A tyrosine on a strand near the target's C-terminus is the landmark of this site, with two helices of the starting binder meeting around it. The target is the U6 snRNA-associated Sm-like protein LSm6 from Pezizomycotina, and the binder is a 90-residue helical minibinder.

Target sequence: MSAEPESAPNGDSGDARDPSGFLSEIIGAPVTVKLNSGVVYKGELQSVDGYMNIALEDSKEFVDGKLRRNYGDAFIRGNNVMYISADAAQ

Starting binder: SLKDIRKKYQVVAIYLYYRVYLLVEREGKRMSLKDILKKFKKEFKKVKKVVYKEIKEAYGDLADEAIKMMEEEHEKNIEALKKLYKKVNQ

Structure prediction before any mutation:
Amino acid sequence: MSAEPESAPNGDSGDARDPSGFLSEIIGAPVTVKLNSGVVYKGELQSVDGYMNIALEDSKEFVDGKLRRNYGDAFIRGNNVMYISADAAQ
Amino acid sequence: SLKDIRKKYQVVAIYLYYRVYLLVEREGKRMSLKDILKKFKKEFKKVKKVVYKEIKEAYGDLADEAIKMMEEEHEKNIEALKKLYKKVNQ
């Protein structure tokens, strides 16, 4: 019957270093995604799903350090990803 | 700045941790902790080698400090993974 308190979050953050919470904090931020093949994508992180697949916005594809194409929205299969890093310029 | 480098490579460490975090949640009852840690440490070593070369090219002498930051995050993630494994296997 009574209304729930509004001032505090409900305390649903992970306890054992829940990495999905940290990755959600960088949604919308510029990232670099390096694939196992060596191909690199740079774009804004739109999502990381439960299979580690990655969606990027405004992405650019680099091969051997050279911009190969502007992809726009890109979907990257998680099994192809070597790592993700955050870009500093925002 | 060193703060920007730290954030960039913290994300690298956390993405790798998320990959093994999900492995423990899905398969932890069917794999030993020893095998899970071996896989996590092997993958981190591979990524660290690639990332070190890239940091050295991009940031020169800051590469050693950046790698140290990644290693510190990895050690925290190892301890967190052990706790997660125990929880999954209770």
């Amino acid at each position: 019957m009574s209304a729930e308190p509004e001032s505090a979050p409900n305390g649903d953050s992970g306890d054992a270093r829940d990495p999905s919470g940290f990755l959600s904090e960088i949604i919308g931020a510029p990232v670099t995604v390096k694939l196992n093949s060596g191909v690199v994508y740079k774009g804004e992180l739109q999502s990381v799903d439960g299979y580690m697949n990655i969606a990027l916005e405004d992405s650019k594809e680099f091969v051997d350090g050279k911009l190969r194409r502007n992809y726009g929205d890109a979907f990257i299969r998680g099994n192809n990803v070597m790592y993700i890093s955050a870009d500093a310029a925002q | 700045s060193l703060k920007d480098i730290r954030k960039k490579y913290q994300v690298v460490a956390i993405y790798l941790y998320y990959r093994v975090y999900l492995l423990v949640e899905r398969e932890g009852k069917r794999m030993s902790l020893k095998d899970i840690l071996k896989k996590f440490k092997k993958e981190f070593k591979k990524v660290k080698k690639v990332v070190y070369k890239e940091i050295k090219e991009a940031y020169g002498d800051l590469a050693d400090e950046a790698i140290k930051m990644m290693e510190e995050e990895h050690e925290k993630n190892i301890e967190a993974l052990k706790k997660l494994y125990k929880k999954v296997n209770q």

Every structure here is computed, and every binding outcome is inferred from those structures rather than measured.

That tyrosine is target Y83. Binder helix 1 runs beside its strand and across a nonpolar surface that includes target F22, M52 and I84. Helix 2 meets target Y83 and K34, while helix 3 reaches target R17. Each candidate is built on the parent sequence, meaning the best design so far, and its changes carry forward only if it improves on that parent.

## Candidate 1: V12Y

V12Y is predicted to be strongly affinity-reducing. Binder V12 rests against target Y83 and S85, and its backbone hydrogen-bonds to that of target I84. Tyrosine touches all three but loses the backbone bond, and binder K8 loses its links to target S85 and D87. The ring probably holds the helix away from the strand.

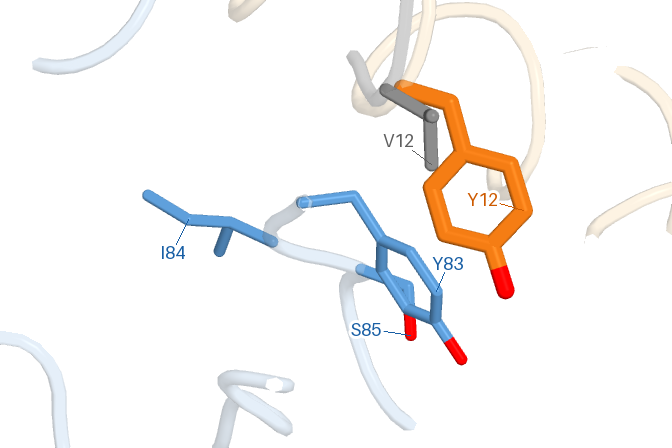
V12Y beside target Y83, I84 and S85, with the old side chain gray, the new one orange and target residues blue. Each close-up shows one of several predicted models, with close polar atoms joined by dashes; the description keeps to bonds found in a majority of the models.

## Candidate 2: Q10S, K76L and I78V

Once Q10S, K76L and I78V are in the sequence, predicted affinity is lower. Binder Q10 lies against target F22 and binder K76 against target R17, and their replacements only graze those partners. Position 78 has no stable target contact with either side chain. Lost packing is a plausible cause, but no single change can be blamed.

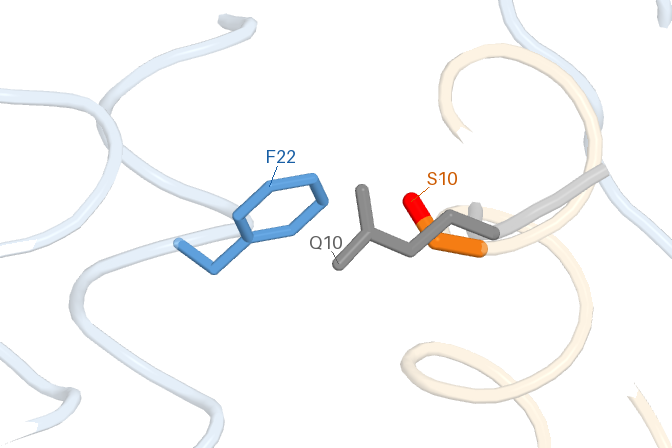
Q10S next to target F22.

## Candidate 3: Y15K

The Y15K variant is expected to lose a great deal of affinity. Binder Y15 sits among target M52, I54, V81 and I84 and hydrogen-bonds to the M52 backbone. With lysine, the prediction yields no reliable arrangement, so new contacts cannot be read. A charged, flexible chain is probably a poor substitute for a ring in such nonpolar surroundings.

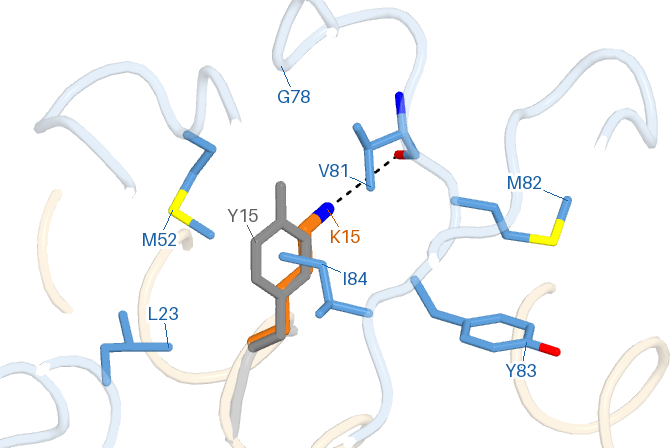
Y15K among target residues including M52, V81 and I84.

## Candidate 4: E54R

For the E54R variant, the modelled interface binds worse. Binder E54, on helix 2, forms a salt bridge with target K34 and a hydrogen bond with target Y83. Arginine gives up both and brings positive charge near target K34 and K42, which likely turns attraction into repulsion.

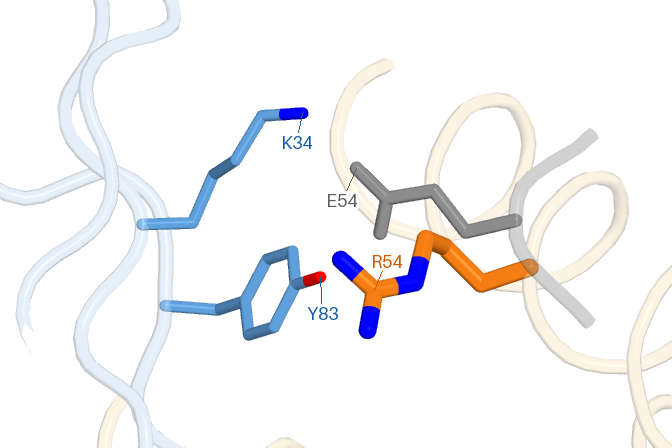
E54R with target K34 and Y83.

## Candidate 5: L16A

For predicted binding, L16A is harmful. Binder L16 only brushes target M82, and alanine makes no lasting contact. The salt bridge from binder K8 to target D87 also disappears. The direct contacts explain little here, though leucine may help support the binder's own fold.

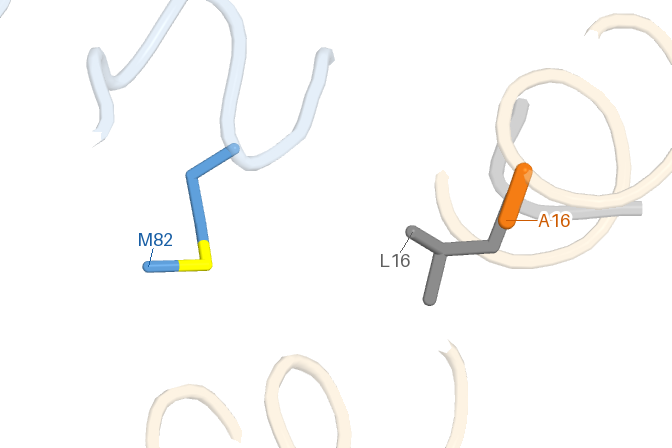
L16A near target M82.

## Candidate 6: V12M

The prediction classes V12M as affinity-reducing. Methionine still meets target Y83, but lacks valine's contact with target S85 and its backbone bond to target I84. Both larger residues tried here lose that bond, suggesting that space beside the strand is tight.

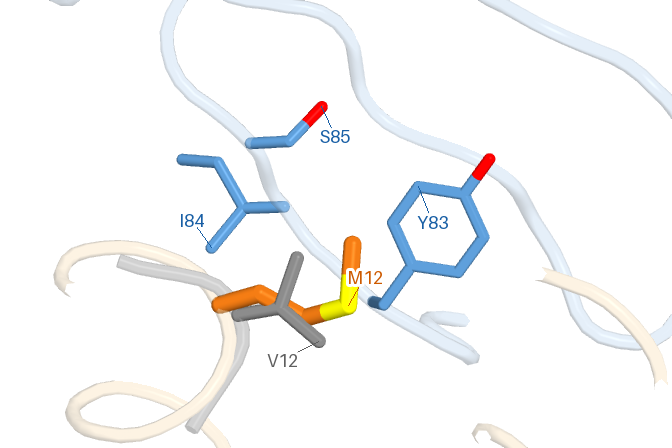
V12M against target Y83, I84 and S85.

## Candidate 7: V11Y, I14F and E73Q

With V11Y, I14F and E73Q in place, affinity is expected to be lower. Binder Y11 keeps valine's contacts with target F22, I26 and A86 but drops I84 and S85. Binder F14 retains target F22 while losing P19 and L23, and binder Q73 cannot form the salt bridge to target R17. The backbone bond from binder V12 goes too. Two new rings may crowd helix 1, although the three effects cannot be separated.

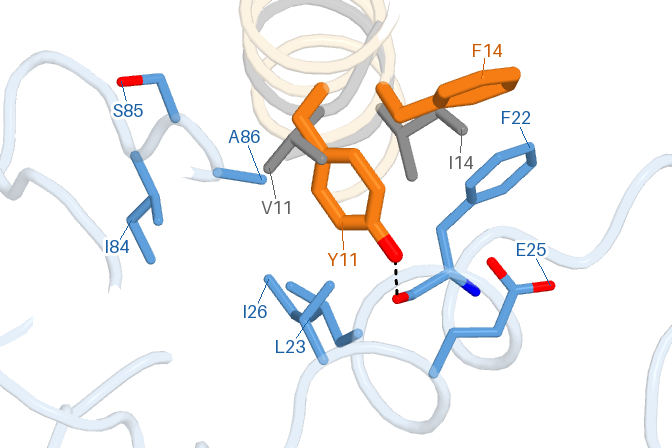
V11Y and I14F with target residues including F22, L23, I26 and A86.

## Candidate 8: D4S

The D4S variant is predicted to keep roughly the affinity of the parent sequence, and it is not carried forward. Near the start of helix 1, aspartate and serine alike just skim target A88, so there seems to be little to gain or lose.

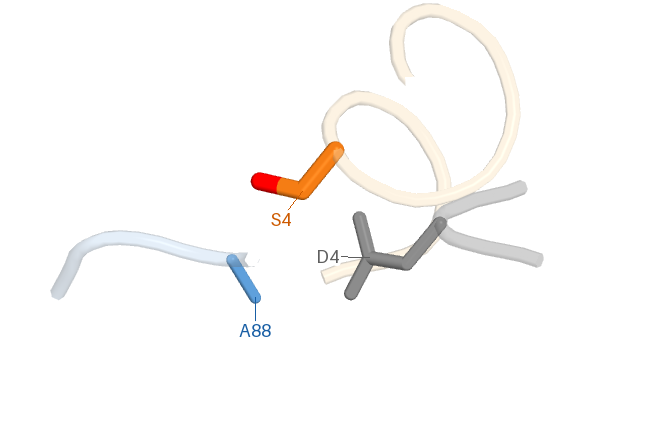
D4S near target A88.

## Candidate 9: E54K

For E54K, the computed interface binds less well. Lysine loses glutamate's salt bridge to target K34 and hydrogen bond to target Y83, leaving only a glancing contact with that tyrosine. As with arginine, a positive side chain appears unable to do the acid's job.

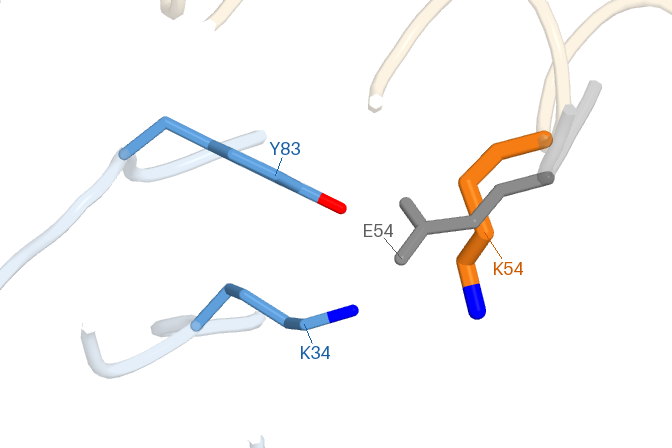
E54K beside target K34 and Y83.

## Candidate 10: E54F

E54F is harmful to modelled binding. Phenylalanine finds no consistent target contact, and binder V50 also loses touch with target K34. Since a neutral replacement suffers too, repulsion cannot be the whole explanation at this position. The shared cause is probably the loss of glutamate's bonds to target K34 and Y83.

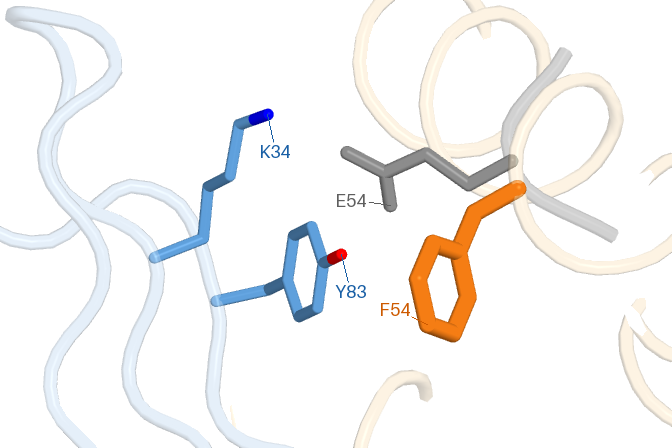
E54F with target K34 and Y83.

## Candidate 11: E73L

E73L is classed as about affinity-neutral in the prediction, so the parent sequence stays. Leucine removes the salt bridge from helix 3 to target R17, and binder Y17 and N77 lose their contacts with that arginine as well. Salt bridges evidently differ in worth: this one involves a target loop and may be too mobile or exposed to contribute much.

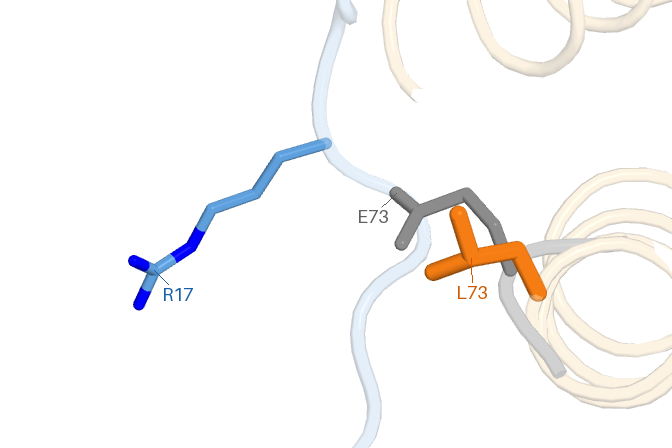
E73L near target R17.

## Candidate 12: Y15W

Once Y15W is in the sequence, predicted affinity is higher, and this candidate becomes the parent sequence. Tryptophan keeps tyrosine's contacts with target M52, I54, V81 and I84 and adds L23, V48 and Y83. The hydrogen bond to the target M52 backbone is lost. Taken with the lysine result, this suggests that filling the nonpolar hollow matters more than keeping one polar bond.

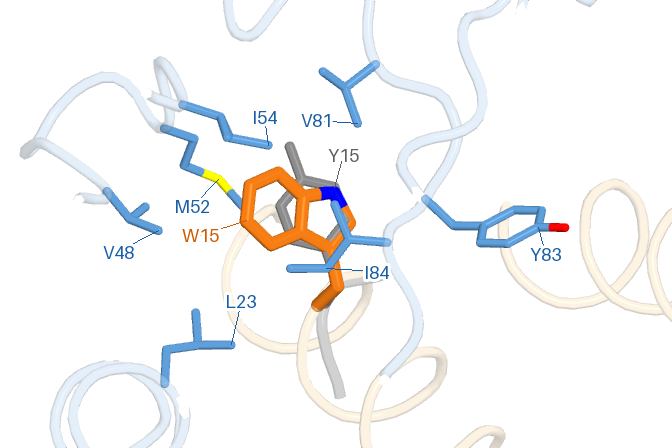
Y15W among target L23, V48, M52, I54, V81, Y83 and I84.

## Candidate 13: V11Y

The V11Y variant, now on the parent carrying W15, is predicted to lose affinity sharply. Tyrosine again meets target F22, I26 and A86 without valine's contacts to I84 and S85, and binder K8 loses its hydrogen bond to target S85. In this background, the larger ring with its polar tip seems to sit poorly between the target's helix and strand.

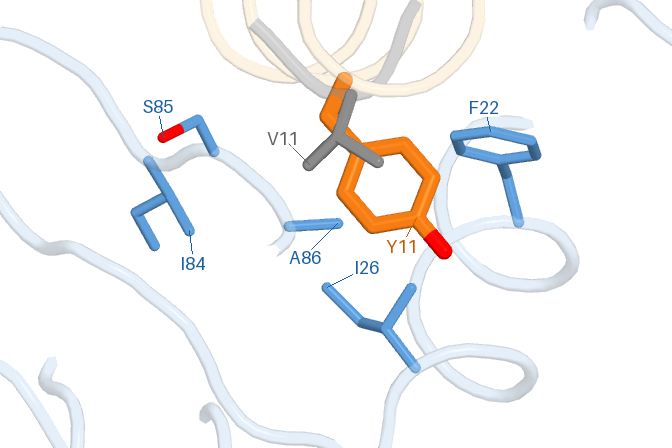
V11Y with target F22, I26, I84, S85 and A86.

## Candidate 14: V11Y, M69E and A80K

For the variant with V11Y, M69E and A80K, the modelled interface binds better, and all three enter the parent sequence. Binder Y11 now hydrogen-bonds to target E25 and lies against I26 and A86, giving up valine's contacts with F22, I84 and S85. On helix 3, position 69 has no settled target contact before or after, while K80 trades alanine's contact with target R17 for a light touch on target D15 and A16.

Because V11Y alone does so badly on the same parent, M69E, A80K or both must alter the balance. Lysine near the acidic target D15 might help, but the contacts do not clearly explain the reversal.

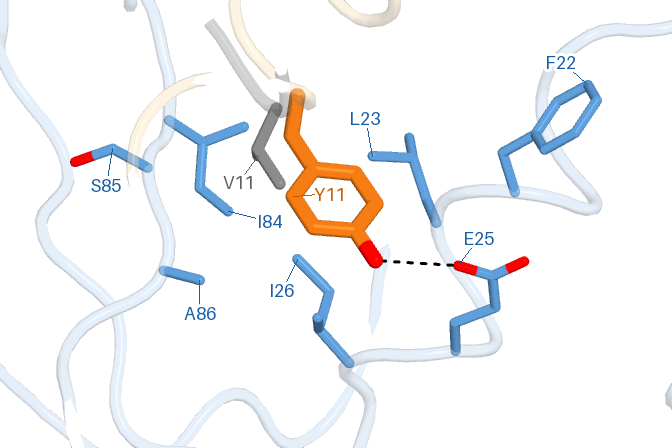
V11Y amid target residues including F22, E25, I26 and A86.

## Candidate 15: V47S

For binding to the target, V47S is predicted to be harmful. In the parent sequence, V47 on helix 2 presses against target M82, which serine hardly reaches. A smaller, polar side chain probably covers the methionine less well, and a new contact from binder K46 to that residue does not appear to compensate.

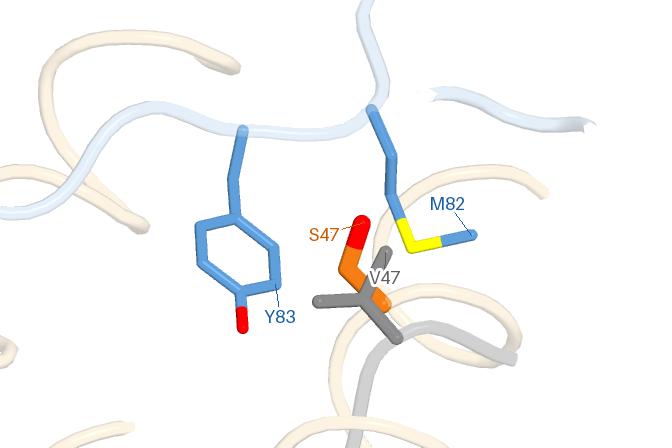
V47S beside target M82 and Y83.

## Candidate 16: Y11F

Y11F is computed to be affinity-enhancing and is carried forward. Removing the hydroxyl ends the hydrogen bond to target E25, but the ring now lies against target F22 and E25 as well as I26 and A86. Binder W15 and Y18 also gain contact with target F22, although binder I14 and W15 lose target L23. A wholly nonpolar ring may let helix 1 settle more closely around target F22.

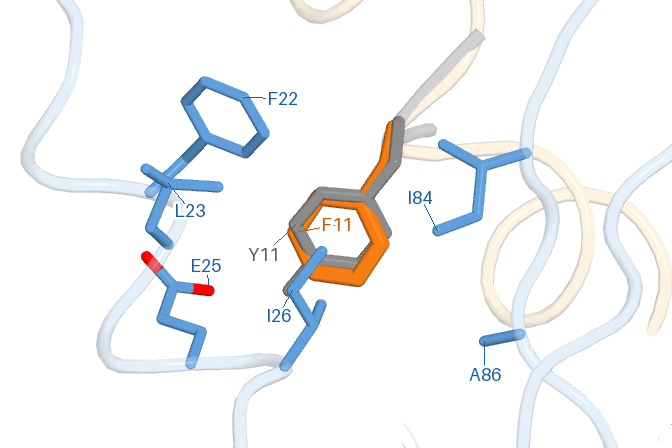
Y11F with target residues including F22, E25, I26 and A86.

## The resulting design

Candidate 16 is the best design overall and is predicted to bind far better than the start. It differs from the starting binder by V11F, Y15W, M69E and A80K, and its interface is modelled with confidence.

Final binder: SLKDIRKKYQFVAIWLYYRVYLLVEREGKRMSLKDILKKFKKEFKKVKKVVYKEIKEAYGDLADEAIKEMEEEHEKNIEKLKKLYKKVNQ

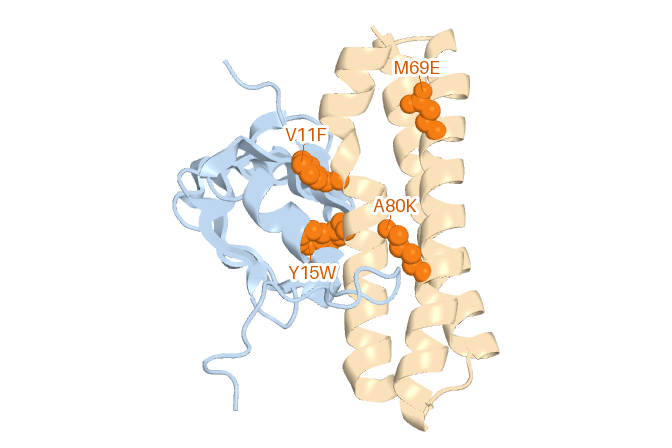
The whole final complex, with the target pale blue, the binder pale orange and side chains that differ from the start as orange spheres.

## What this target wants

The predictions favor an aromatic, largely nonpolar face on binder helix 1. Tryptophan is the best residue tried at position 15, where it reaches target V48, M52, I54, V81 and I84. At position 11, facing target F22 and I26, phenylalanine is preferred to tyrosine, though it is never compared directly with valine and is seen only alongside binder E69 and K80. Position 12 does best as a compact valine against target Y83.

On helix 2, the predictions favor glutamate at 54 to pair with target K34 and Y83, and a nonpolar valine at 47 over target M82. Binder L16 is worth keeping despite its scant contact, whereas positions 4 and 73 tolerate the single changes tried. The predictions argue against bulk at 12, lysine at 15, serine at 47, and a basic or aromatic residue in place of the acid at 54. They also disfavor tyrosine at 11 when it is introduced on its own.